A loop leucine, flanked by a tyrosine and a glycine, was the centrepiece of this binding site. It belonged to a beta/gamma crystallin 'Greek key' domain-containing protein from Polyangium jinanense, possibly represented here by a single domain, and the binder was a 112-residue nanobody. No binding was measured: all structures and outcomes were computed.

Target sequence: MKAGWMGLVACSALGFAAQAQAQTCAYMFQGVNFGGEVLEVQDGDQVPAMGSWNNRVSSVKVAEKCELYVFDAVSYLGEDNRLGAPEIPDLGPWKNRISSYYCICSPGRARD

Starting nanobody: EVQLVESGGGLVQAGGSLRLSCVASGITLSGGKLAWYRQPPGNERDWVATIFRDAPHYADSVKGRFTVSRDNAKNTLYLQMNSLEPEDTATYYCWDDEDKIWGQGTLVTVSS

The two are predicted to dock like this:
């Protein structure tokens, strides 16, 4: 397998269908009111530990027909919450608590 | 009081399969977050899988080989382990995150 022959415009084939499957599911922000650094969350992402983002998320936007499930412990444990509102400018009791998450969009839903 | 009892461990050749069970008494397992952990000899307890509602999640080291499931009628959590490797040798524990209870553990030994 020769990696040196990659074409920059290889989107016509099914080589990396992940781009065709990658739908934005949510955005996570370190600051309230959608401020600070942003993390884009794709449909189907499953993140059992957040690394440098652990306990750092203060606001979120969730794409239409998508659901962001958040947990206050790693490995999808602890208290859970389902975030489905399109814009949550202040996570309130959940501010700086997200330690793991997954995000799912319904099949056929338009992403935002 | 409340107990979780694992069973199904034993000695198995590499490439083999085992099914672990975790039976609860004194509580109902439906609706809660349930997990499997394992502790290899001389090491810390590692997360293996979580089932939340009916959505399973797996550690990368076991993804595609292990399946977690729940049978509410039998009040039992299962871990189906396929394609076992010597590195899977550990004492396996179930965890009820809602009640914060560990099982007693069941030993799995995978020989070459």
């Amino acid at each position: 397998m020769k990696a040196g022959w990659m074409g920059l415009v290889a989107c016509s084939a099914l080589g990396f269908a992940a781009q065709a499957q990658a739908q934005t599911c949510a955005y996570m922000f370190q600051g309230v009111n959608f401020g600070g650094e942003v993390l884009e969350v794709q449909d189907g992402d499953q993140v059992p530990a957040m690394g440098s983002w652990n306990n750092r998320v203060s606001s979120v936007k969730v794409a239409e027909k998508c659901e962001l499930y958040v947990f206050d412990a790693v490995s999808y444990l602890g208290e859970d919450n389902r975030l489905g509102a399109p814009e949550i400018p202040d996570l309130g009791p959940w501010k700086n608590r997200i330690s793991s998450y997954y995000c799912i969009c319904s099949p056929g839903r338009a992403r935002d | 009081e409340v107990q979780l009892v694992e069973s199904g461990g034993g000695l198995v050749q590499a490439g083999g399969s085992l099914r672990l069970s975790c039976v609860a008494s004194g509580i109902t397992l439906s609706g809660g977050k349930l997990a499997w952990y394992r502790q290899p000899p001389g090491n810390e307890r590692d997360w293996v899988a979580t089932i939340f509602r009916d959505a399973p999640h797996y550690a990368d080291s076991v993804k595609g080989r292990f399946t977690v499931s729940r049978d509410n009628a039998k009040n039992t959590l299962y871990l189906q382990m396929n394609s076992l490797e010597p590195e899977d040798t550990a004492t396996y524990y179930c965890w009820d995150d809602e009640d914060k209870i560990w099982g007693q553990g069941t030993l799995v030994t995978v020989s070459s």

Numbering ran sequentially along each chain, with no antibody scheme. In the starting model, the target's L77 was surrounded by the binder's K33, Y37, W95 and D97. The binder's framework W47 lay against the target's P48, S75 and Y76, while CDR2 reached the strand residues Q46, Y69, F71, D80 and Y102. Each trial was compared with the working design, the best so far.

## Trial 1: D97N

For D97N, the predicted outcome was a large loss of affinity. In CDR3, D97 had packed against the target's L77 and hydrogen-bonded to the G78 backbone, but the variant could not be placed reliably. Asparagine has nearly the same shape and can also hydrogen-bond, so the contacts offered no clear explanation.

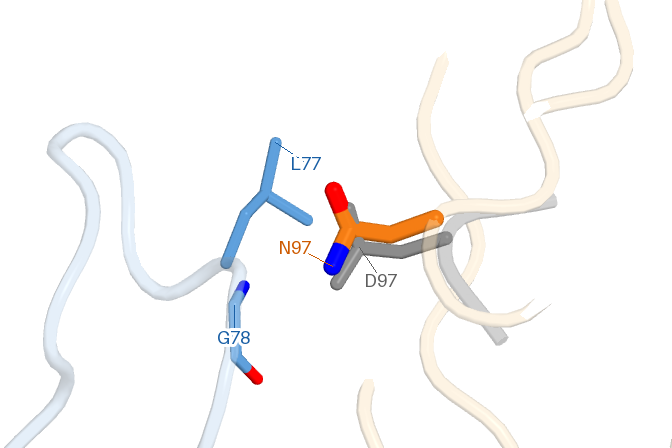
D97N overlaid on the earlier pose beside L77 and G78, with the old side chain gray, the new one orange and target residues blue. Each close-up shows one of several predicted models, with close polar atoms joined by dashes; the text goes by what most predictions agree on, which may be fewer bonds.

## Trial 2: F52M/D97S

The binder was given F52M/D97S, and predicted binding declined steeply. F52, in CDR2, had rested on the target's Y69, F71 and D80; afterwards no convincing complex emerged. Methionine lacks a flat ring and serine has less reach than aspartate, so either mutation might have been responsible.

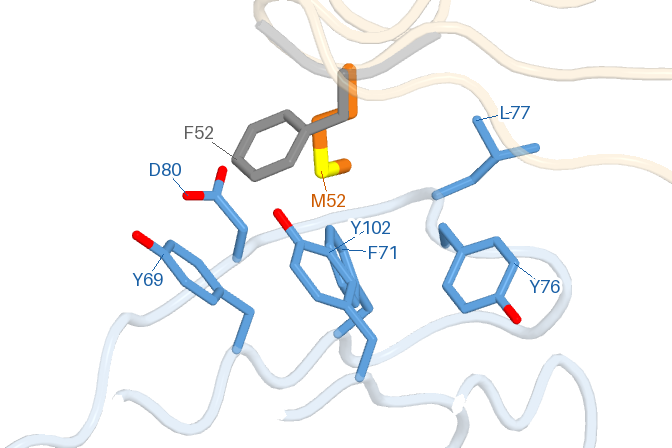
F52M overlaid on the earlier pose among the target's Y69, F71, Y76, L77, D80 and Y102.

## Trial 3: D97F

For this binder, D97F was predicted to hinder binding. The pose became uncertain, and the starting design stayed. Although phenylalanine might seem a good partner for the target's L77, it is bulky and its side chain cannot hydrogen-bond to G78.

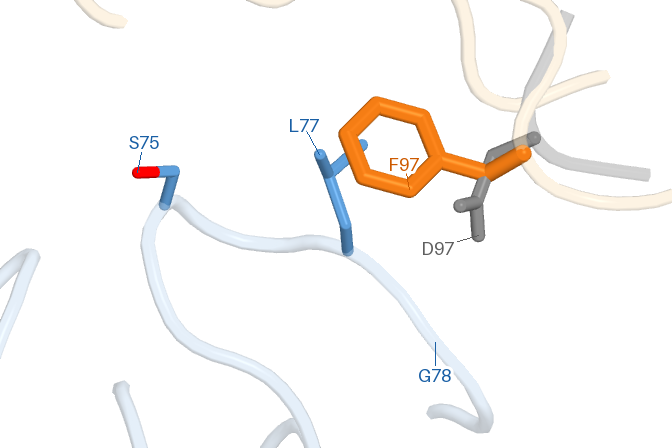
D97F overlaid on the earlier pose near the target's S75, L77 and G78.

## Trial 4: A55R

A55R brought a predicted gain of affinity. The CDR2 alanine had only grazed the target's Y102, whereas arginine packed against both Y102 and I104. Its longer side chain probably covered more surface at the edge of the site, and no salt bridge appeared. This became the working design.

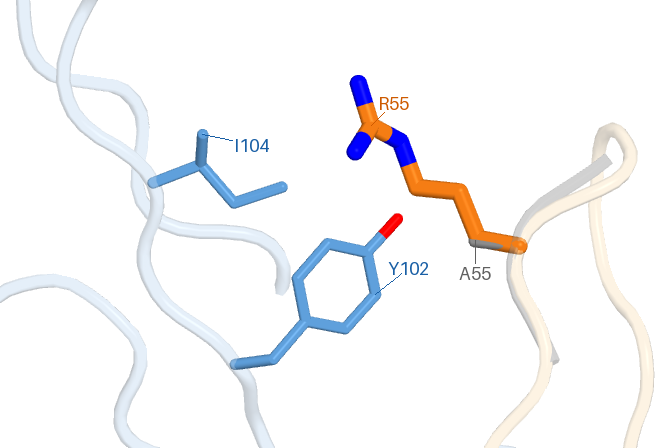
A55R beside the target's Y102 and I104.

## Trial 5: R53G/H57L

When CDR2 received R53G/H57L, modelled binding improved. R53 had just brushed the target's Y69, and glycine made no lasting contact. Leucine kept the histidine's packing against Q46, Y76 and Y102 while giving up its hydrogen bond to Q46. Elsewhere, the binder's F52 regained a contact with Y69 that had lapsed, and R55 lost I104.

Leucine may have suited the two tyrosines, or glycine may have let the loop settle. Their contributions could not be separated, and both were carried forward.

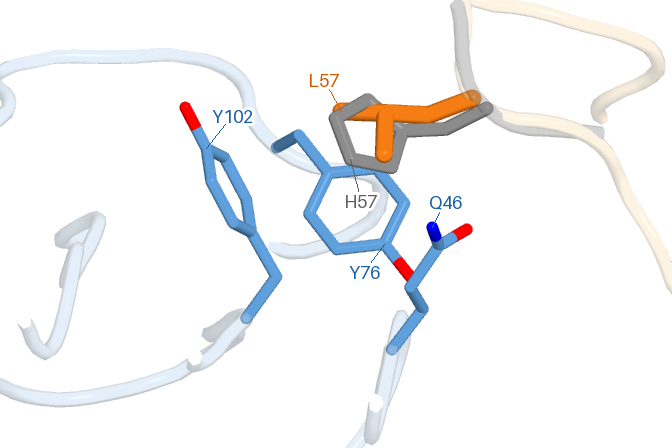
H57L against the target's Q46, Y76 and Y102.

## Trial 6: K33N

K33N was predicted to hinder binding severely. The CDR1 lysine had packed against the target's F71, L77 and D80, hydrogen-bonded to the G78 backbone and formed a salt bridge with D80. The variant had no dependable pose, probably because short, neutral asparagine could supply neither the reach nor the charge.

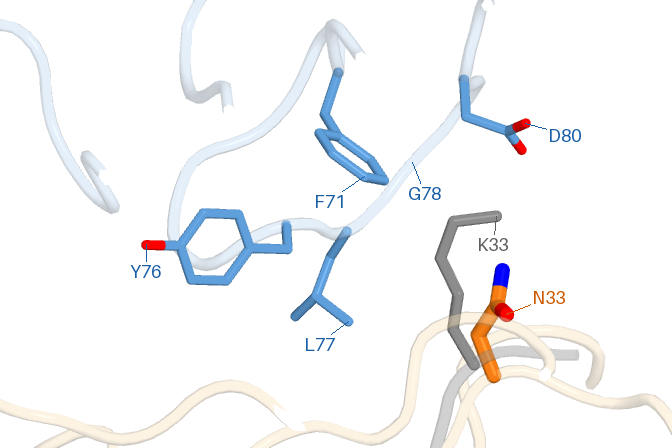
K33N overlaid on the earlier pose near the target's F71, Y76, L77, G78 and D80.

## Trial 7: F52H/L57Y

With F52H/L57Y, the prediction was a large loss of affinity. The binder's F52 had by now been touching Y102 as well as Y69, F71 and D80, and L57 had shared Y102. No credible pose remained. One mutation made a ring more polar and the other added bulk, and this trial could not apportion the blame.

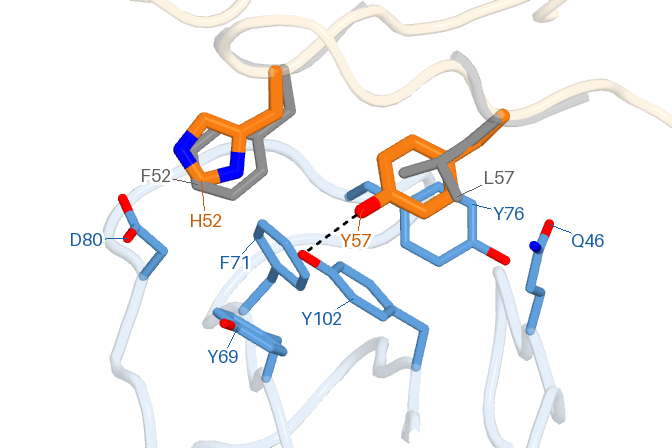
F52H/L57Y among the target's Q46, Y69, F71, Y76, D80 and Y102.

## Trial 8: L57Y

The binder received L57Y alone, and computed binding again fell sharply, with no secure placement on the target. This mutation was therefore damaging without F52H. The space bounded by the target's Q46, Y76 and Y102 had accepted histidine and leucine, so tyrosine was probably too long.

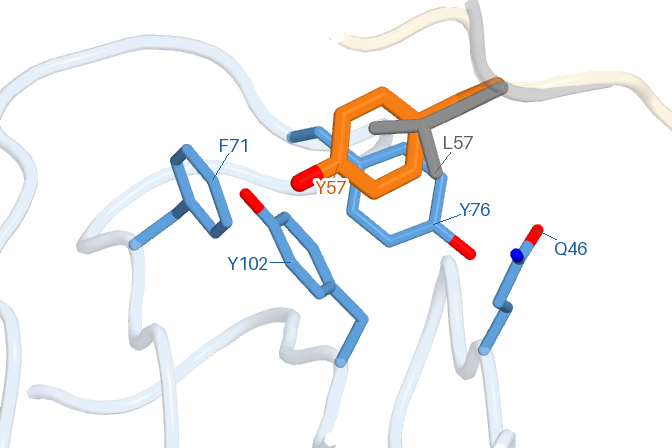
L57Y overlaid on the earlier pose near the target's Q46, F71, Y76 and Y102.

## Trial 9: R55I/D97N

In this background, R55I/D97N was predicted to help binding. Isoleucine kept the arginine's contact with the target's Y102, and N97 kept both the L77 packing and the hydrogen bond to the G78 backbone. The binder's A35 also came into contact with L77. Both mutations entered the working design.

D97N alone had fared very badly in trial 1, so its effect seemed to depend on the rest of the binder. Neither charge was indispensable here, but the gain could not be assigned to one mutation.

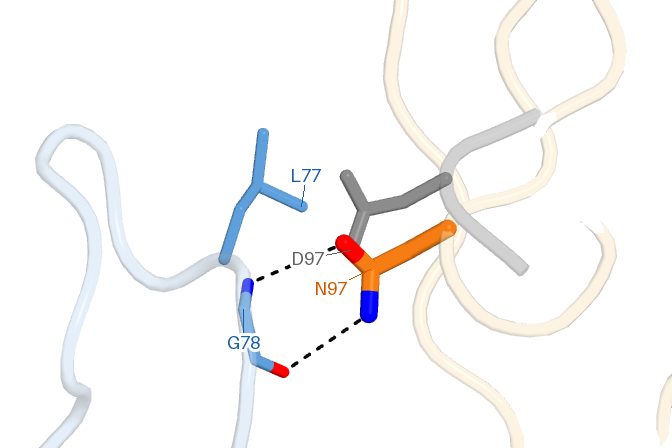
D97N beside the target's L77 and G78.

## Trial 10: F52P

The predicted result of F52P was a large drop in affinity. Proline still touched the target's F71 but lost Y69, D80 and Y102. Its small ring apparently could not span the patch, and it may also have constrained the CDR2 backbone.

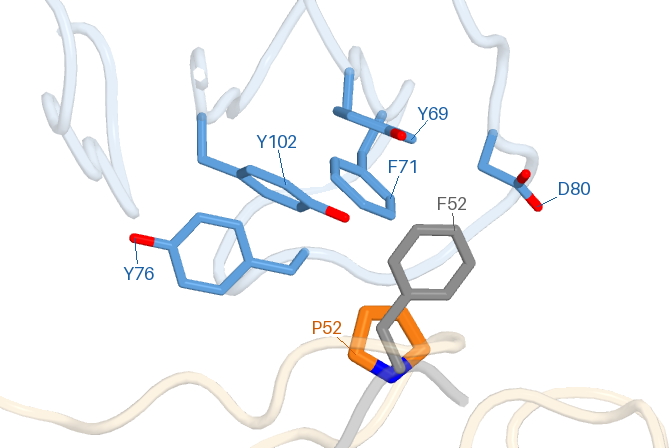
F52P among the target's Y69, F71, Y76, D80 and Y102.

## Trial 11: K33V/I55F

After K33V/I55F, predicted binding was much weaker. No trustworthy pose replaced the lysine's contacts or the packing of I55 on the target's Y102. Valine cannot form a salt bridge with D80, making it the likelier cause in light of trial 6, although phenylalanine at 55 was never tested alone.

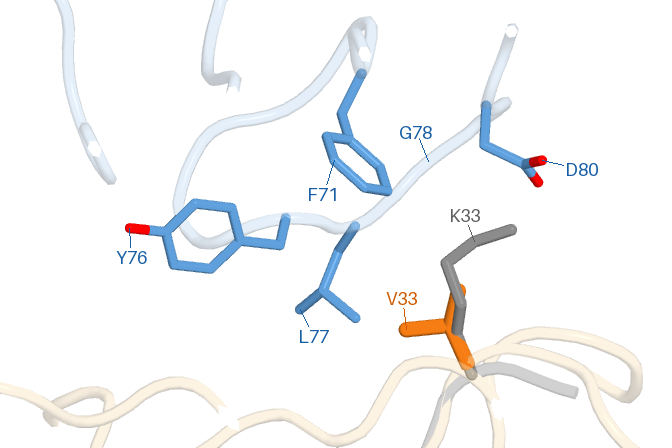
K33V overlaid on the earlier pose near the target's F71, Y76, L77, G78 and D80.

## Trial 12: N97Y

N97Y was expected to impair binding badly. Asparagine had fitted against the target's L77 and G78, while the tyrosine variant found no well-defined position. Together with D97F, this suggested that an aromatic ring was too large here, even one carrying a hydroxyl.

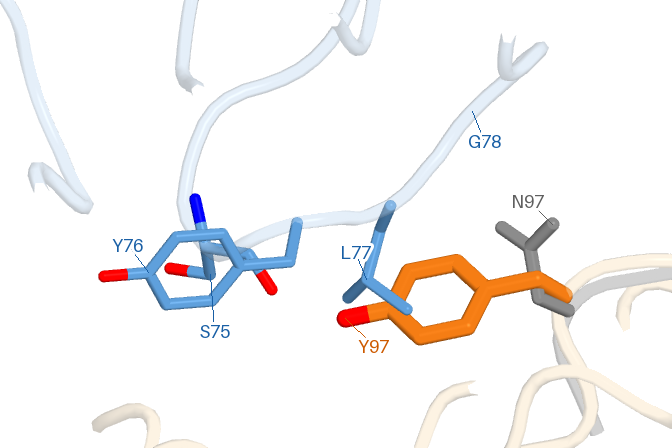
N97Y overlaid on the earlier pose near the target's S75, Y76, L77 and G78.

## Trial 13: T50M

T50M gave a large predicted loss of affinity. This CDR2 threonine had hydrogen-bonded to the target's S75 backbone and packed against Y76. The methionine variant could not be positioned with confidence, plausibly because it removed the hydroxyl and put a longer chain close to the target's loop.

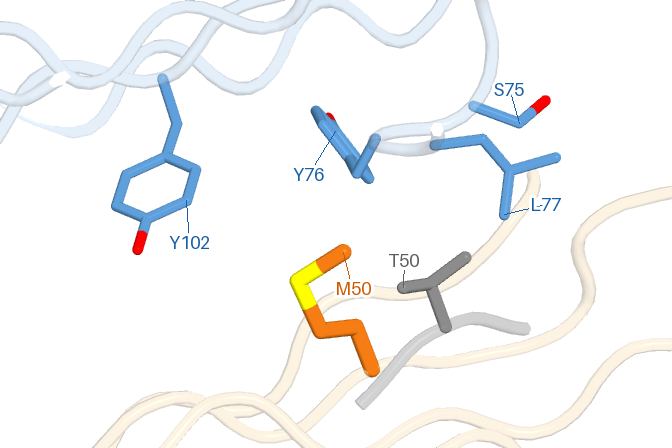
T50M overlaid near the target's S75, Y76, L77 and Y102.

## Trial 14: F52Q/L57V

The binder was altered by F52Q/L57V, and modelled binding deteriorated greatly, leaving the pose unresolved. Glutamine offered the target's Y69 and F71 a polar amide in place of a ring, while valine had less reach toward Q46, Y76 and Y102. Either could have loosened the packing.

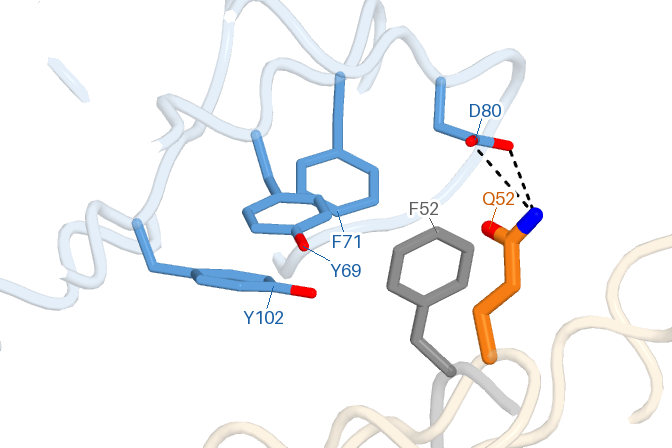
F52Q near the target's Y69, F71, D80 and Y102.

## Trial 15: F52I

For this design, F52I was predicted to weaken binding greatly. Like proline, isoleucine held on to the target's F71 and lost Y69, D80 and Y102. Hydrophobicity alone therefore seemed insufficient, and the breadth of the phenyl ring was probably what mattered.

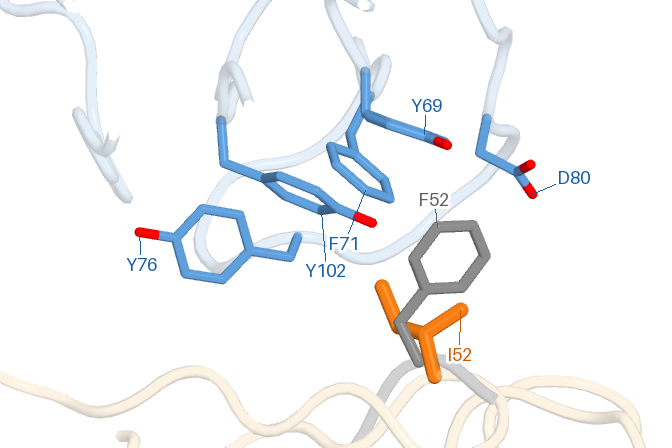
F52I among the target's Y69, F71, Y76, D80 and Y102.

## Trial 16: T50V

For T50V, the computed outcome was a large loss of affinity, with no reliable pose. Valine is almost the same size and shape as threonine, with a methyl replacing the hydroxyl. That made bulk an unlikely cause and pointed to the hydrogen bond with the target's S75 backbone.

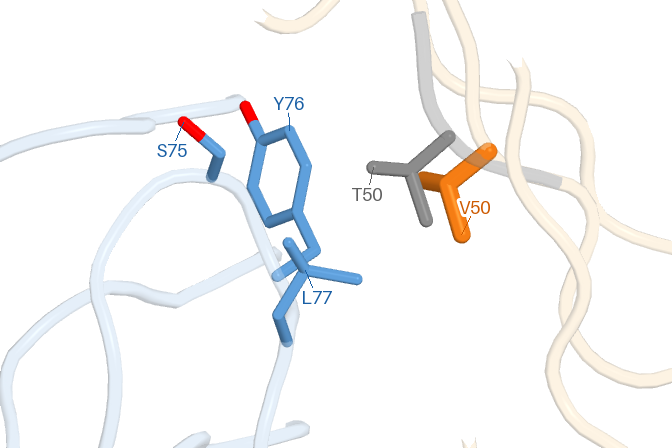
T50V overlaid near the target's S75, Y76 and L77.

## Trial 17: K33R/T50L

Introducing K33R/T50L led to a steep decline in predicted binding, and the complex was no longer well defined. Arginine retained a positive charge for the target's D80, though in a larger group, while leucine removed the hydroxyl that had bonded to S75. Given the other losses at 50, this said little about arginine itself.

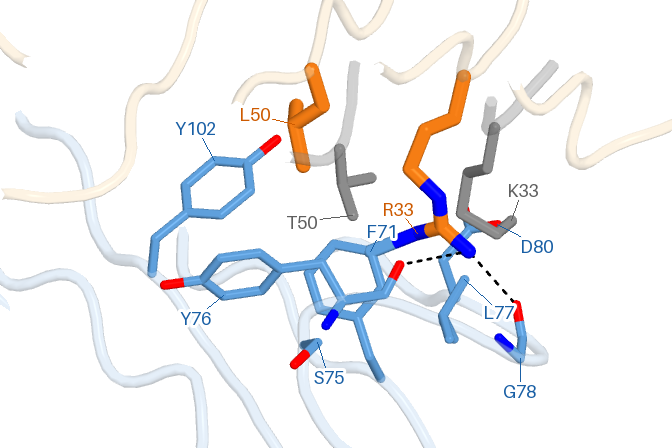
K33R/T50L near the target's F71, S75, Y76, L77, G78, D80 and Y102.

## Trial 18: G32H

G32H was predicted to help binding, and it was kept. Neither residue at this CDR1 position made a persistent target contact, and the binder's I55 lost its packing on Y102, so the contacts did not explain the gain. Replacing a flexible glycine might have steadied the neighbouring K33, but that was conjecture.

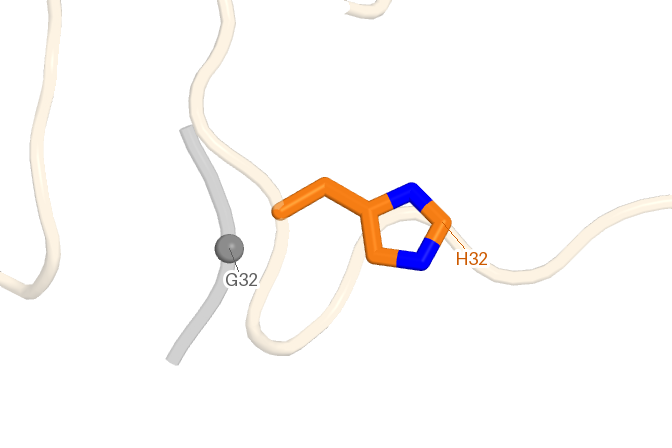
G32H, with no target residue close enough to be drawn.

## Trial 19: L57Y/N97H

L57Y/N97H came with a large predicted fall in affinity. L57 had packed against the target's Q46, Y76 and Y102, and N97 had engaged L77 and G78; the variant yielded no convincing pose. L57Y had already been damaging alone, so the effect of histidine at 97 stayed unknown.

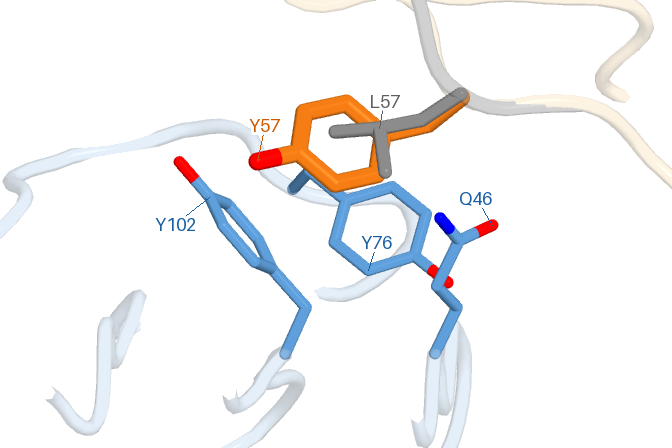
L57Y overlaid on the earlier pose near the target's Q46, Y76 and Y102.

## What the target wanted

The best design was that of trial 18, differing from the start by G32H/R53G/A55I/H57L/D97N. It was predicted to bind far better than the starting nanobody, and its interface was modelled with confidence.

Final nanobody: EVQLVESGGGLVQAGGSLRLSCVASGITLSGHKLAWYRQPPGNERDWVATIFGDIPLYADSVKGRFTVSRDNAKNTLYLQMNSLEPEDTATYYCWDNEDKIWGQGTLVTVSS

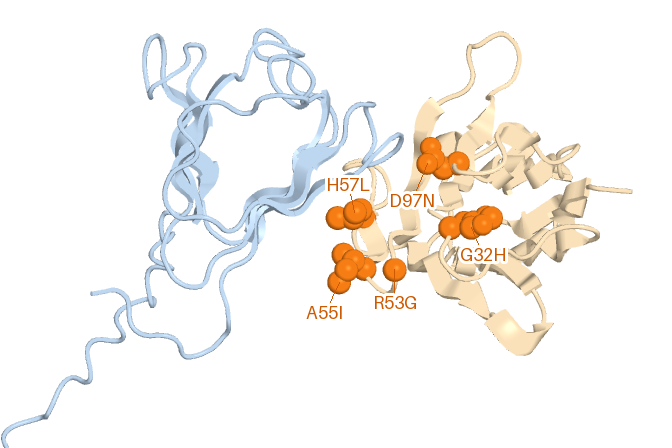
The final complex, with the target pale blue, the binder pale orange and the side chains that differ from the start shown as orange spheres.

The predictions favored a binder that enclosed the target's L77 and hydrogen-bonded to the loop backbone on either side. The binder's K33, A35, Y37, T50, W95 and N97 all touched that leucine, and W47 covered P48, S75 and Y76. A35, Y37, W47 and W95 were never varied, so their tolerance was unknown.

The preferred residues were lysine at 33, reaching the target's D80 and G78, and threonine at 50, with its hydroxyl available for the S75 backbone. Position 97 suited a compact hydrogen-bonding side chain, aspartate or asparagine depending on the background. On the target's strands, the models favored a broad phenylalanine at 52 and a medium-sized residue such as leucine at 57. Positions 32, 53 and 55, which ended without steady target contacts, offered more room for change.

The predictions argued against short, neutral residues at 33, nonpolar ones at 50, loss of the aromatic ring at 52, tyrosine at 57 and large aromatics at 97.